# A nanobody against a bacterial plasmid stabilization protein

The binder covered a mixed surface on its target, a bacterial plasmid stabilization protein: the N-terminal residues and the largely hydrophobic strand after them, neighbouring helices, and an acidic loop.

Target sequence: MRVLIFDKSFRRALKRCCKNRPKLQAKVLETLSQLEIDPFSPILKAHKLQGELQGLWSCSVEYDFRIVFYFQKLEDEEEEAIVLVDVDTHDEVY

Starting nanobody sequence: QVQLVESGGGLVQAEGSLRLSCLVSGDDFFLFTKGWYRQAPGKQREFVARISFSGFKVYADSVRGRFTISKDNSKKTLYLQMGSLQPEDTAVYYCRLYYDDSYWGQGTQVTVSS

Computed backbone of the complex, before any changes:
């Protein structure tokens, strides 16, 4: 079970993308719950990003809607934390 | 801005119980992983327990089976029920929210006498 860390950028993006969209927000929360269980589950379609986004990962919330994150070692935790940095459509996150 | 206020500490005899509370002001209580840490005099701050937004709980080995973490989203409050307390549980207990900056409370003293 991994710790999720909500970066400022992710919190702002979540507000923006899910304002007045409760069904989308529910899907984001379901995806976040799966990330903390197993970020490598096939249902997430997680993959590393390239180029200027190297070191970041992307996973699917729904078609064309993605979460961007990275792993960070915490000294007081056994497992790497997942740092959430962005959420929106593919065009908005890239 | 988020503020965290711990309460419920005090002096208790060994084998006793206490319930700590952490009231969170500000937005986003529901989302964030929340936890308790403690620091005894002359020691480094150490992890005690955490609970995720979805309700998954993790405990340090030293407290598993004795302490229970819980939350109440409607009251924006994090709890730590501490049972079977021992003198080595004596510490300042801190509430934490796991942000990019991690927010900490000011702490509440727990003292367990033999």
């Amino acid at each position: 079970m991994r710790v999720l860390i909500f970066d400022k950028s992710f919190r702002r993006a979540l507000k923006r993308c899910c304002k007045n969209r409760p069904k989308l927000q529910a899907k984001v929360l379901e995806t976040l719950s799966q990330l903390e269980i197993d970020p490598f589950s096939p249902i997430l379609k997680a993959h590393k990003l390239q180029g200027e986004l190297q070191g970041l990962w992307s996973c699917s919330v729904e078609y064309d809607f993605r979460i961007v994150f990275y792993f960070q070692k915490l000294e007081d935790e056994e497992e790497e934390a997942i740092v959430l940095v962005d959420v929106d459509t593919h065009d908005e996150v890239y | 801005q988020v503020q965290l206020v711990e309460s419920g500490g005090g002096l208790v005899q060994a084998e006793g119980s206490l319930r700590l509370s952490c009231l969170v002001s500000g937005d986003d209580f529901f989302l964030f992983t929340k936890g308790w840490y403690r620091q005894a005099p002359g020691k480094q701050r150490e992890f005690v327990a955490r609970i995720s937004f979805s309700g998954f709980k993790v405990y340090a080995d030293s407290v598993r089976g004795r302490f229970t973490i819980s939350k109440d989203n409607s009251k924006k409050t994090l709890y730590l029920q501490m049972g079977s307390l021992q003198p080595e549980d004596t510490a300042v207990y801190y509430c934490r929210l796991y942000y990019d900056d991690s927010y900490w409370g000011q702490g509440t003293q727990v003292t367990v006498s033999s």

All structures here were modelled, and every binding outcome is a prediction drawn from them, not a measurement. Nanobody numbering is sequential along the chain. Target residues are marked as such; all others belong to the binder.

## The first strand and the acidic side chains

The first design made the replacement Y98L in CDR3, where the tyrosine packed on target V3 and hydrogen-bonded to target E77. Predicted affinity stood level with that of the starting design, which was retained. Leucine found no steady partner, and neighbouring residues lost some packing, so the contacts do not explain the tie.

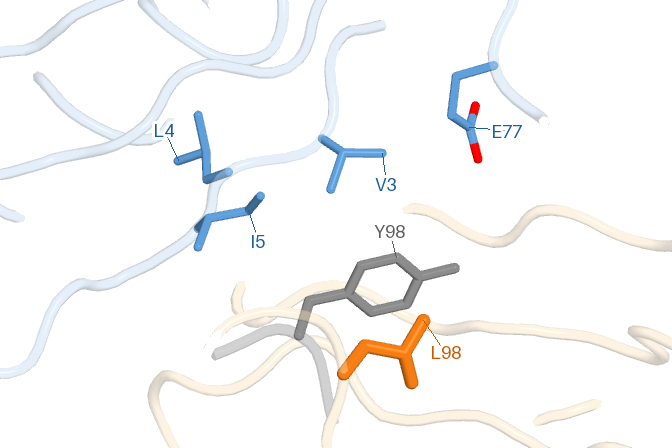
Y98L near target V3, L4, I5 and E77, with the old side chain gray, the new one orange and target residues blue. Only one of the repeated predictions is pictured each time, with dashes for its possible hydrogen bonds; the text follows the consensus of the predictions, so the two can differ.

Next came T33S with R96L. In CDR1, T33 rested on target V3, while R96 in CDR3 formed a salt bridge with target D76. The pair was expected to weaken the complex. S33 only grazed target L4 and E36, and L96 had no lasting contact. Losing either the threonine methyl group or the positive charge beside the acidic loop could have been responsible.

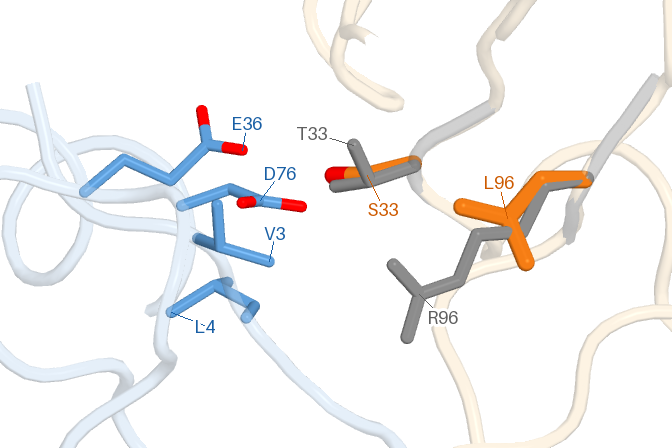
T33S and R96L with target V3, L4, E36 and D76.

S54Y replaced a CDR2 serine that hydrogen-bonded to target E36. This variant was predicted to be a much weaker binder, and it could not be placed reliably on the target. A large ring probably did not fit where the small serine had approached the helix.

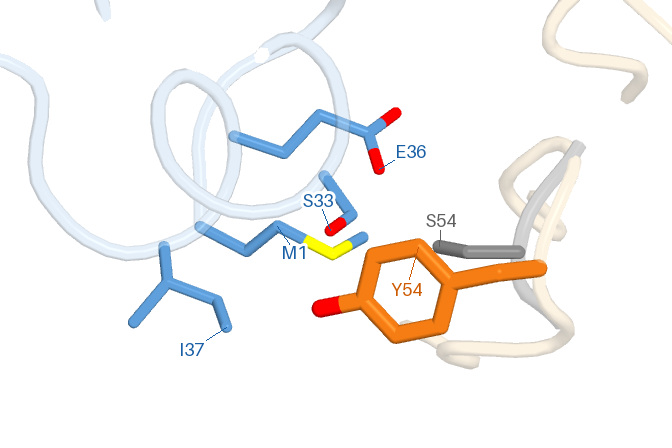
S54Y with target M1, S33, E36 and I37.

R96K exchanged the arginine paired with target D76 for another positive residue. The prediction was no gain, no loss, and R96 stayed. Lysine held no steady contact, suggesting that this particular salt bridge was dispensable, at least with the charge preserved.

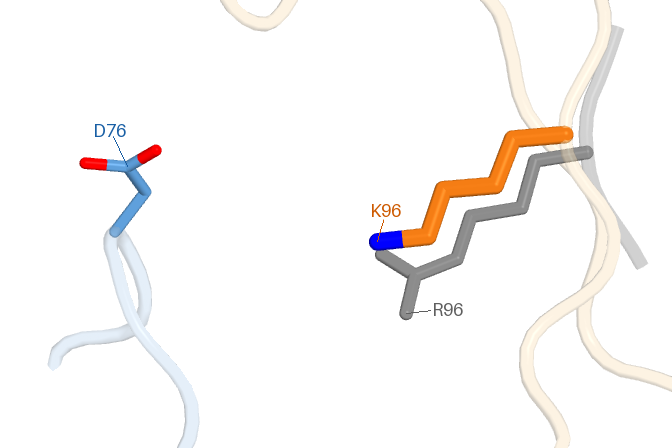
R96K beside target D76.

## The helices and the N-terminus

F32Y added a hydroxyl to the CDR1 ring lying against target R11. In the prediction, this made for a worse binder. Tyrosine still packed on the same arginine, so the contacts leave the decline unexplained.

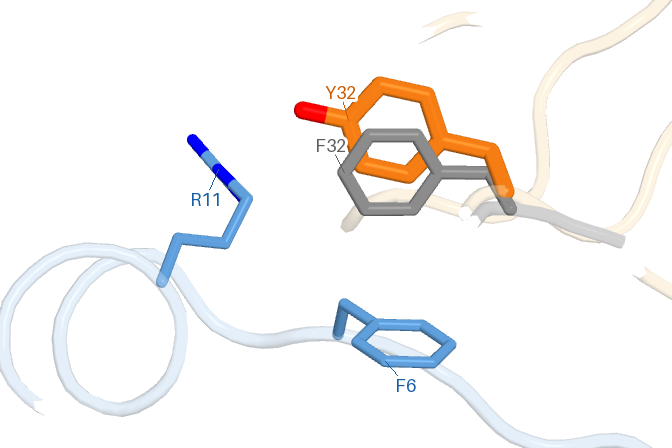
F32Y with target F6 and R11.

S52R and F56I changed CDR2 together. S52 hydrogen-bonded to target E36, and F56 covered target M1, E36 and I37. Modelled affinity fell below that of the starting design. R52 packed on target M1 and E36 and formed a salt bridge with target E79, but I56 retained only target M1. The new charge pair may not have repaid the lost aromatic packing, though neither replacement was tested alone.

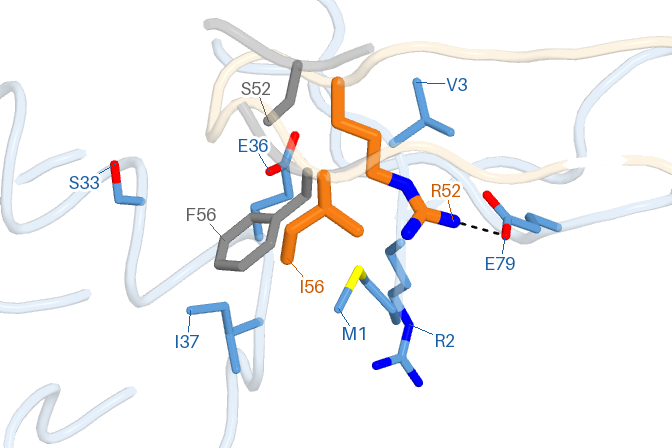
S52R and F56I with target M1, E36, I37 and E79.

L31E was combined with Y98G. L31 in CDR1 packed on target F6, and Y98 touched target V3 and E77. Together they were expected to weaken the complex severely, and no dependable bound arrangement emerged. Placing a charge against a hydrophobic ring and removing a whole aromatic side chain were both plausible causes.

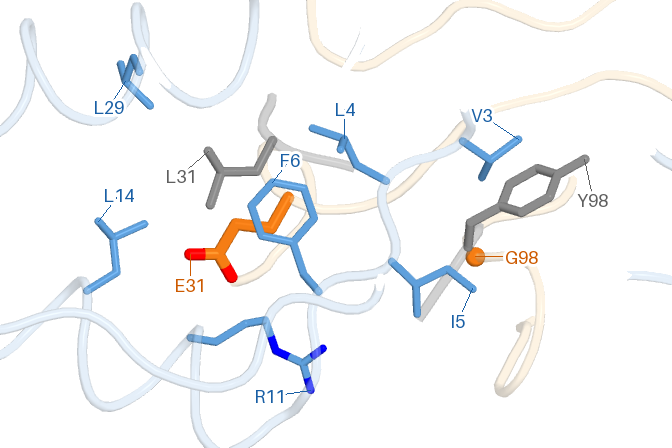
L31E and Y98G with target V3, I5, F6 and R11.

S52Y, on its own, replaced the serine bonded to target E36. The variant was predicted to be a stronger binder and became the best design so far. The ring spread across target M1, R2, V3 and E36, probably filling space that serine had left open. Elsewhere, D28 gained a salt bridge with target K15, L31 reached target R11, and the F53 backbone bonded to target E36, although F56 lost some packing.

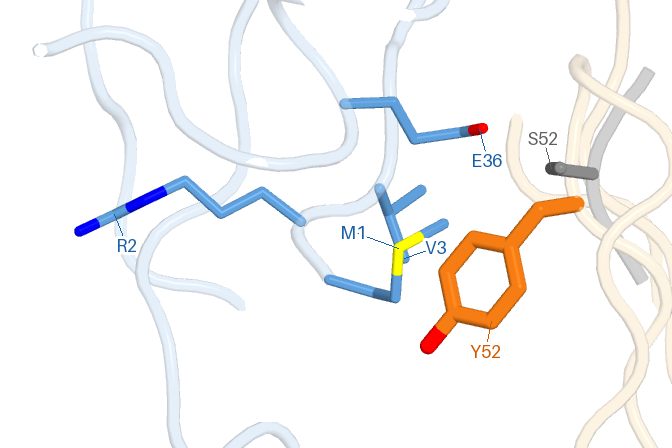
S52Y with target M1, R2, V3 and E36.

## Along the strand and its charged borders

With Y52 in place, the next design combined D28E and Y98F. D28 in CDR1 formed salt bridges with target R11 and K15, and Y98 still contacted target V3 and E77. The pair brought neither gain nor loss in predicted binding and was set aside. E28 kept both bridges, as suits another acidic residue. F98 gave up its hydrogen bond but packed on target V3, I5, L74 and E77, while Y37 and R96 picked up polar contacts with that glutamate. These exchanges may have balanced out.

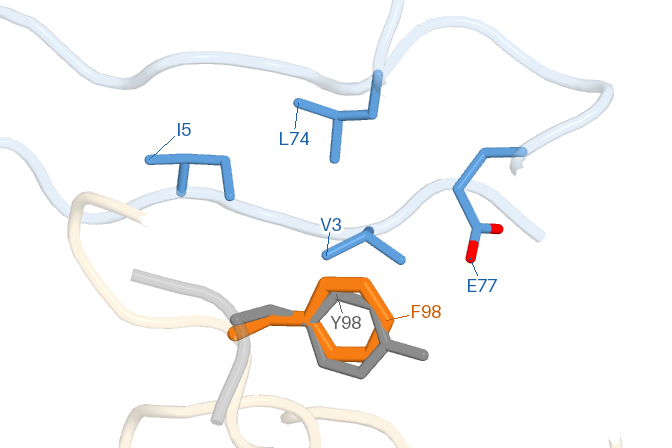
Y98F with target V3, I5, L74 and E77.

R50H and Y52D altered the CDR2 arginine paired with target E77 and the tyrosine covering the target's N-terminus. They made for a far worse binder in the model, with no trustworthy placement. Histidine is shorter than arginine and mostly neutral, while aspartate would bring negative charge near target E36 in place of a ring. Either could have disrupted the site.

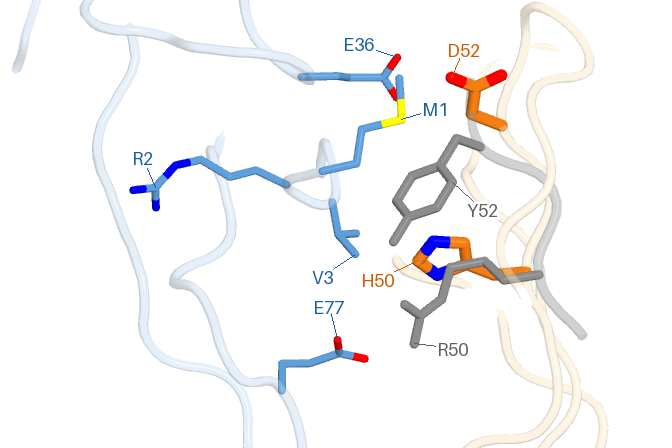
R50H and Y52D with target M1, V3, E36 and E77.

Y98F was then paired with Y99S. Y98 touched target V3 and E77, and Y99 packed on and hydrogen-bonded to target R11. Predicted affinity rose above that of the best design so far, and both replacements were carried forward. F98 again lay on target V3, I5, L74 and E77, while S99 merely brushed target I5. Less bulk at 99 may have let CDR3 settle along the strand. Y98F had brought no gain alongside D28E, but neither replacement was isolated.

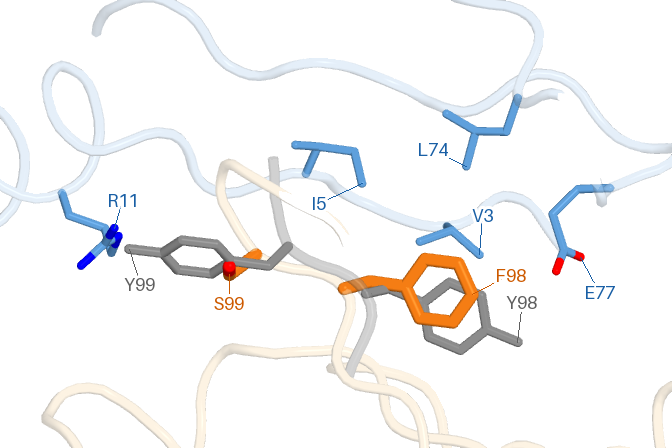
Y98F and Y99S with target V3, I5, R11, L74 and E77.

Y52S came with D100L. Y52 packed on target M1, V3 and E36, while D100 in CDR3 lay against target D7 and formed a salt bridge with target R11. The pair was expected to leave the strength of the complex about unchanged and was not adopted. S52 recovered its hydrogen bond to target E36, and L100 packed on target I5 and V83. Because tyrosine had earlier outperformed serine, the leucine's hydrophobic contacts may have offset the loss of the ring.

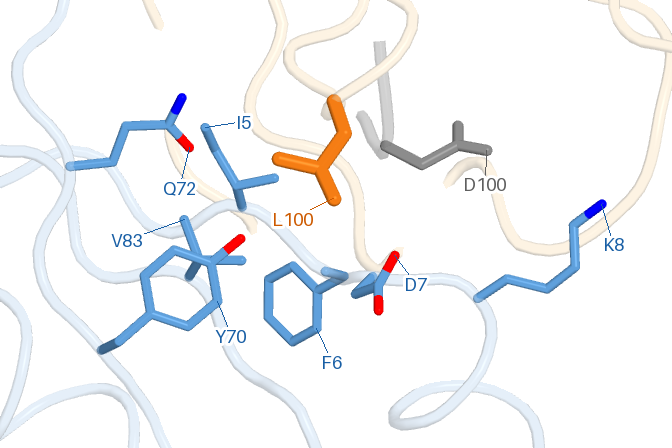
D100L with target I5, D7, K8 and V83.

## Around target F6 and E36

L31I and R50Y changed the leucine on target F6 and R11 and the arginine paired with target E77. The result was predicted to be a much weaker binder than the best design so far. I31 kept the same partners, but F32 next door lost its hold on both. Y50 packed on and hydrogen-bonded to target E77 without supplying a charge. Either the lost salt bridge or isoleucine's different branching could have mattered.

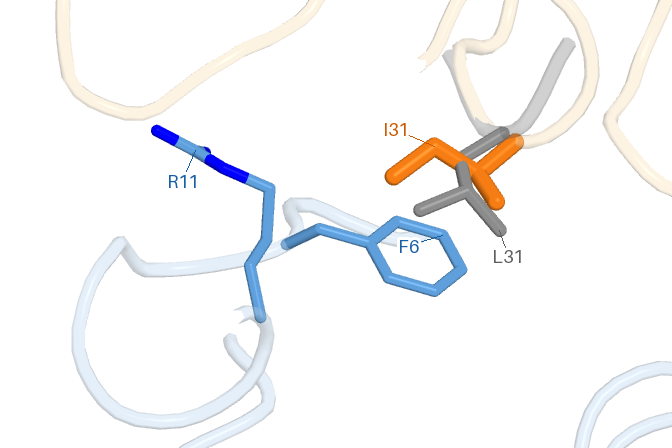
L31I with target F6 and R11.

D28K and F53A replaced the aspartate bridging target R11 and K15 and the CDR2 ring nestled among target L4, F6, L29, L32 and S33. This variant was dropped, with far poorer predicted binding. Neither new residue kept a steady contact. Lysine would be repelled by the basic helix, and alanine would leave the hydrophobic pocket largely empty, so both probably contributed.

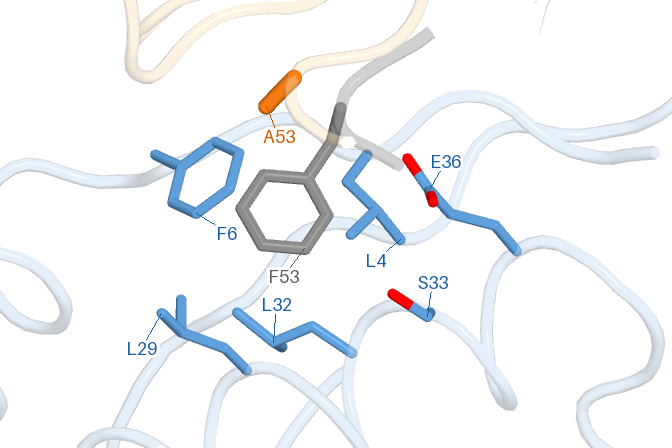
F53A with target L4, F6, L29, L32, S33 and E36.

L31G removed the side chain that packed on target F6 and R11. Alone, it made for a far worse predicted binder. Glycine scarcely reached target F6, and F32 also lost contact with that ring. Leucine therefore seemed both to cover the target and to support its neighbour, though glycine's flexibility may have added to the cost.

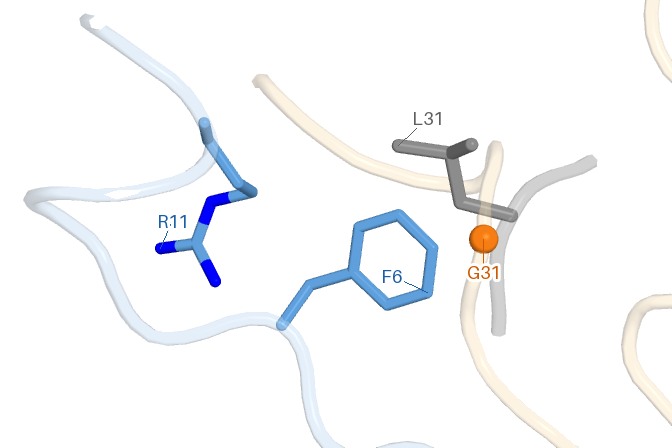
L31G with target F6 and R11.

F53I and S54A changed the pocket-filling ring and the serine that touched target S33 and bonded to target E36 through both side chain and backbone. Computed affinity stood far below that of the best design so far. Both backbone bonds to target E36 survived, but I53 no longer reached target L4, L29 or L32, and A54 lacked the hydroxyl. New CDR3 hydrogen bonds apparently could not make up for these losses and for reduced CDR1 contact with target R11.

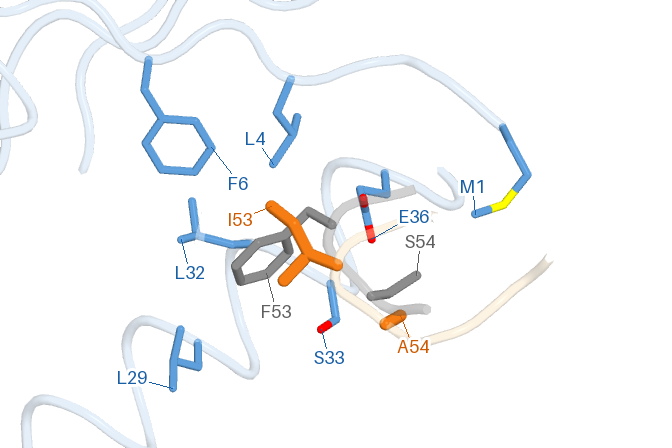
F53I and S54A with target L4, F6, L29, L32, S33 and E36.

S54G and R96V replaced the same serine and the arginine now paired with target E77. The combination was expected to weaken the complex greatly. G54 kept only its backbone bond to target E36, and V96 had no stable partner. Polar contacts with two target glutamates disappeared together, so the cost could not be assigned to either.

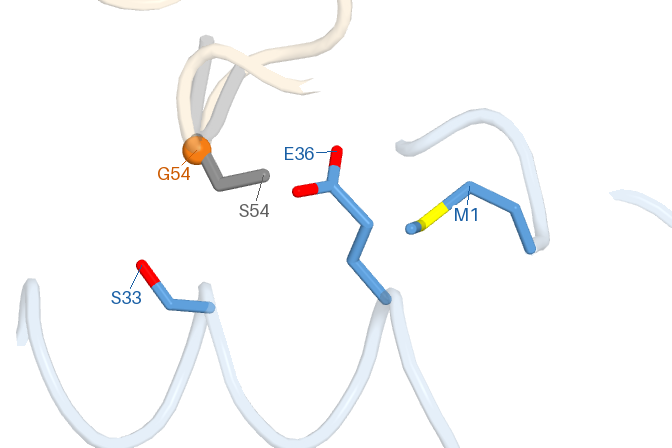
S54G with target M1, S33 and E36.

## The rim of the interface

K57L in CDR2 and S102V in CDR3 replaced residues with no steady target contact. The variant was predicted to be a stronger binder, and both replacements were kept. L57 remained out of contact, while V102 packed on target L74. Framework R45 gained a salt bridge with target D76, R96 bonded to the backbone of target E75, and S99 formed a backbone-to-backbone hydrogen bond with target F6. Valine, which favors extended strands, may have steadied CDR3, although an indirect contribution from L57 could not be excluded.

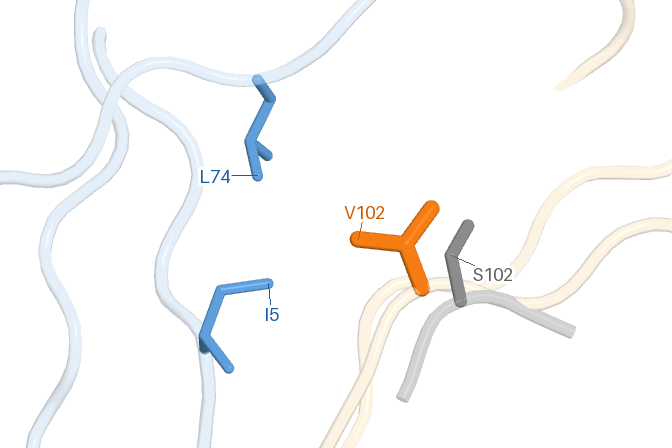
S102V with target I5 and L74.

F32H replaced the ring that packed on target F6 and R11. The prediction was no better and no worse, so F32 stayed. Histidine kept only target R11 and the S99 backbone bond disappeared, but added packing by L31, Y52 and F98 may have compensated.

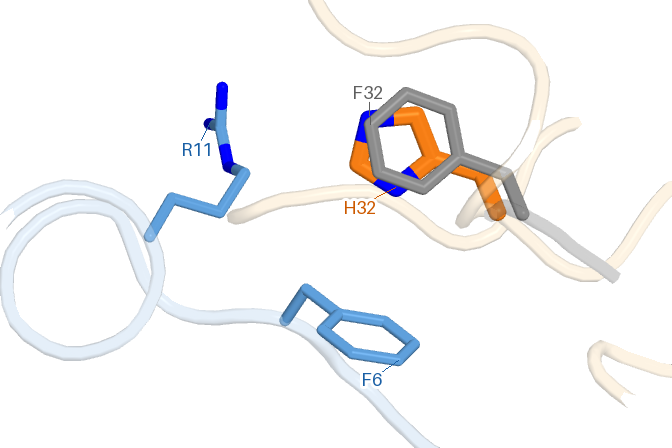
F32H with target F6 and R11.

## What the target favors

The best design overall carried S52Y, K57L, Y98F, Y99S and S102V. It was predicted to bind far better than the starting nanobody, with a confidently modelled interface.

Final sequence: QVQLVESGGGLVQAEGSLRLSCLVSGDDFFLFTKGWYRQAPGKQREFVARIYFSGFLVYADSVRGRFTISKDNSKKTLYLQMGSLQPEDTAVYYCRLFSDDVYWGQGTQVTVSS

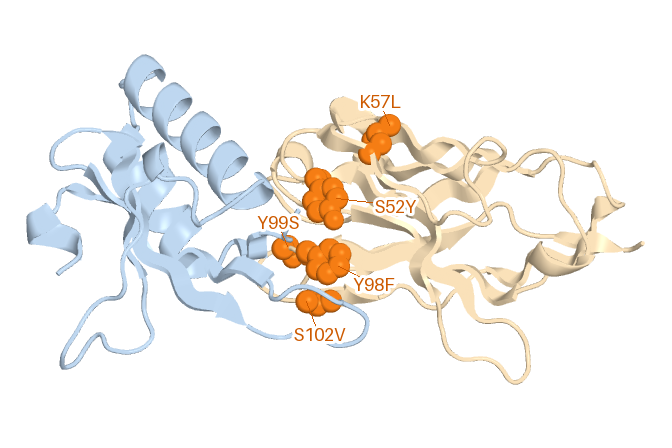
The final complex, with the target pale blue, the binder pale orange and side chains that differ from the start as orange spheres.

The predictions favor hydrophobic coverage of the target's first strand and its surroundings: leucine at 31 on target F6, tyrosine at 52 over the N-terminus, and phenylalanine at 53 in the pocket between strand and helix. The clearest evidence came from 31 and 52, which were changed alone. In CDR3, F98, a small S99 and V102 beside target L74 were favored as parts of pairs, and position 98 also tolerated leucine.

Around this core, the predictions favor complementary polar groups: an acidic residue at 28 facing target R11 and K15, serine at 54 for target E36, arginine at 50 for target E77, and a positive residue at 96 near the acidic loop. Most of this support came from paired replacements and is less certain.

The predictions argue most directly against glycine at 31, a bulky ring at 54, and tyrosine at 32, where histidine was tolerated. Designs that shrank F53, reversed the charge at 28, put an acid at 31 or 52, or removed the charge at 50 or 96 also fared poorly, though each carried a second replacement.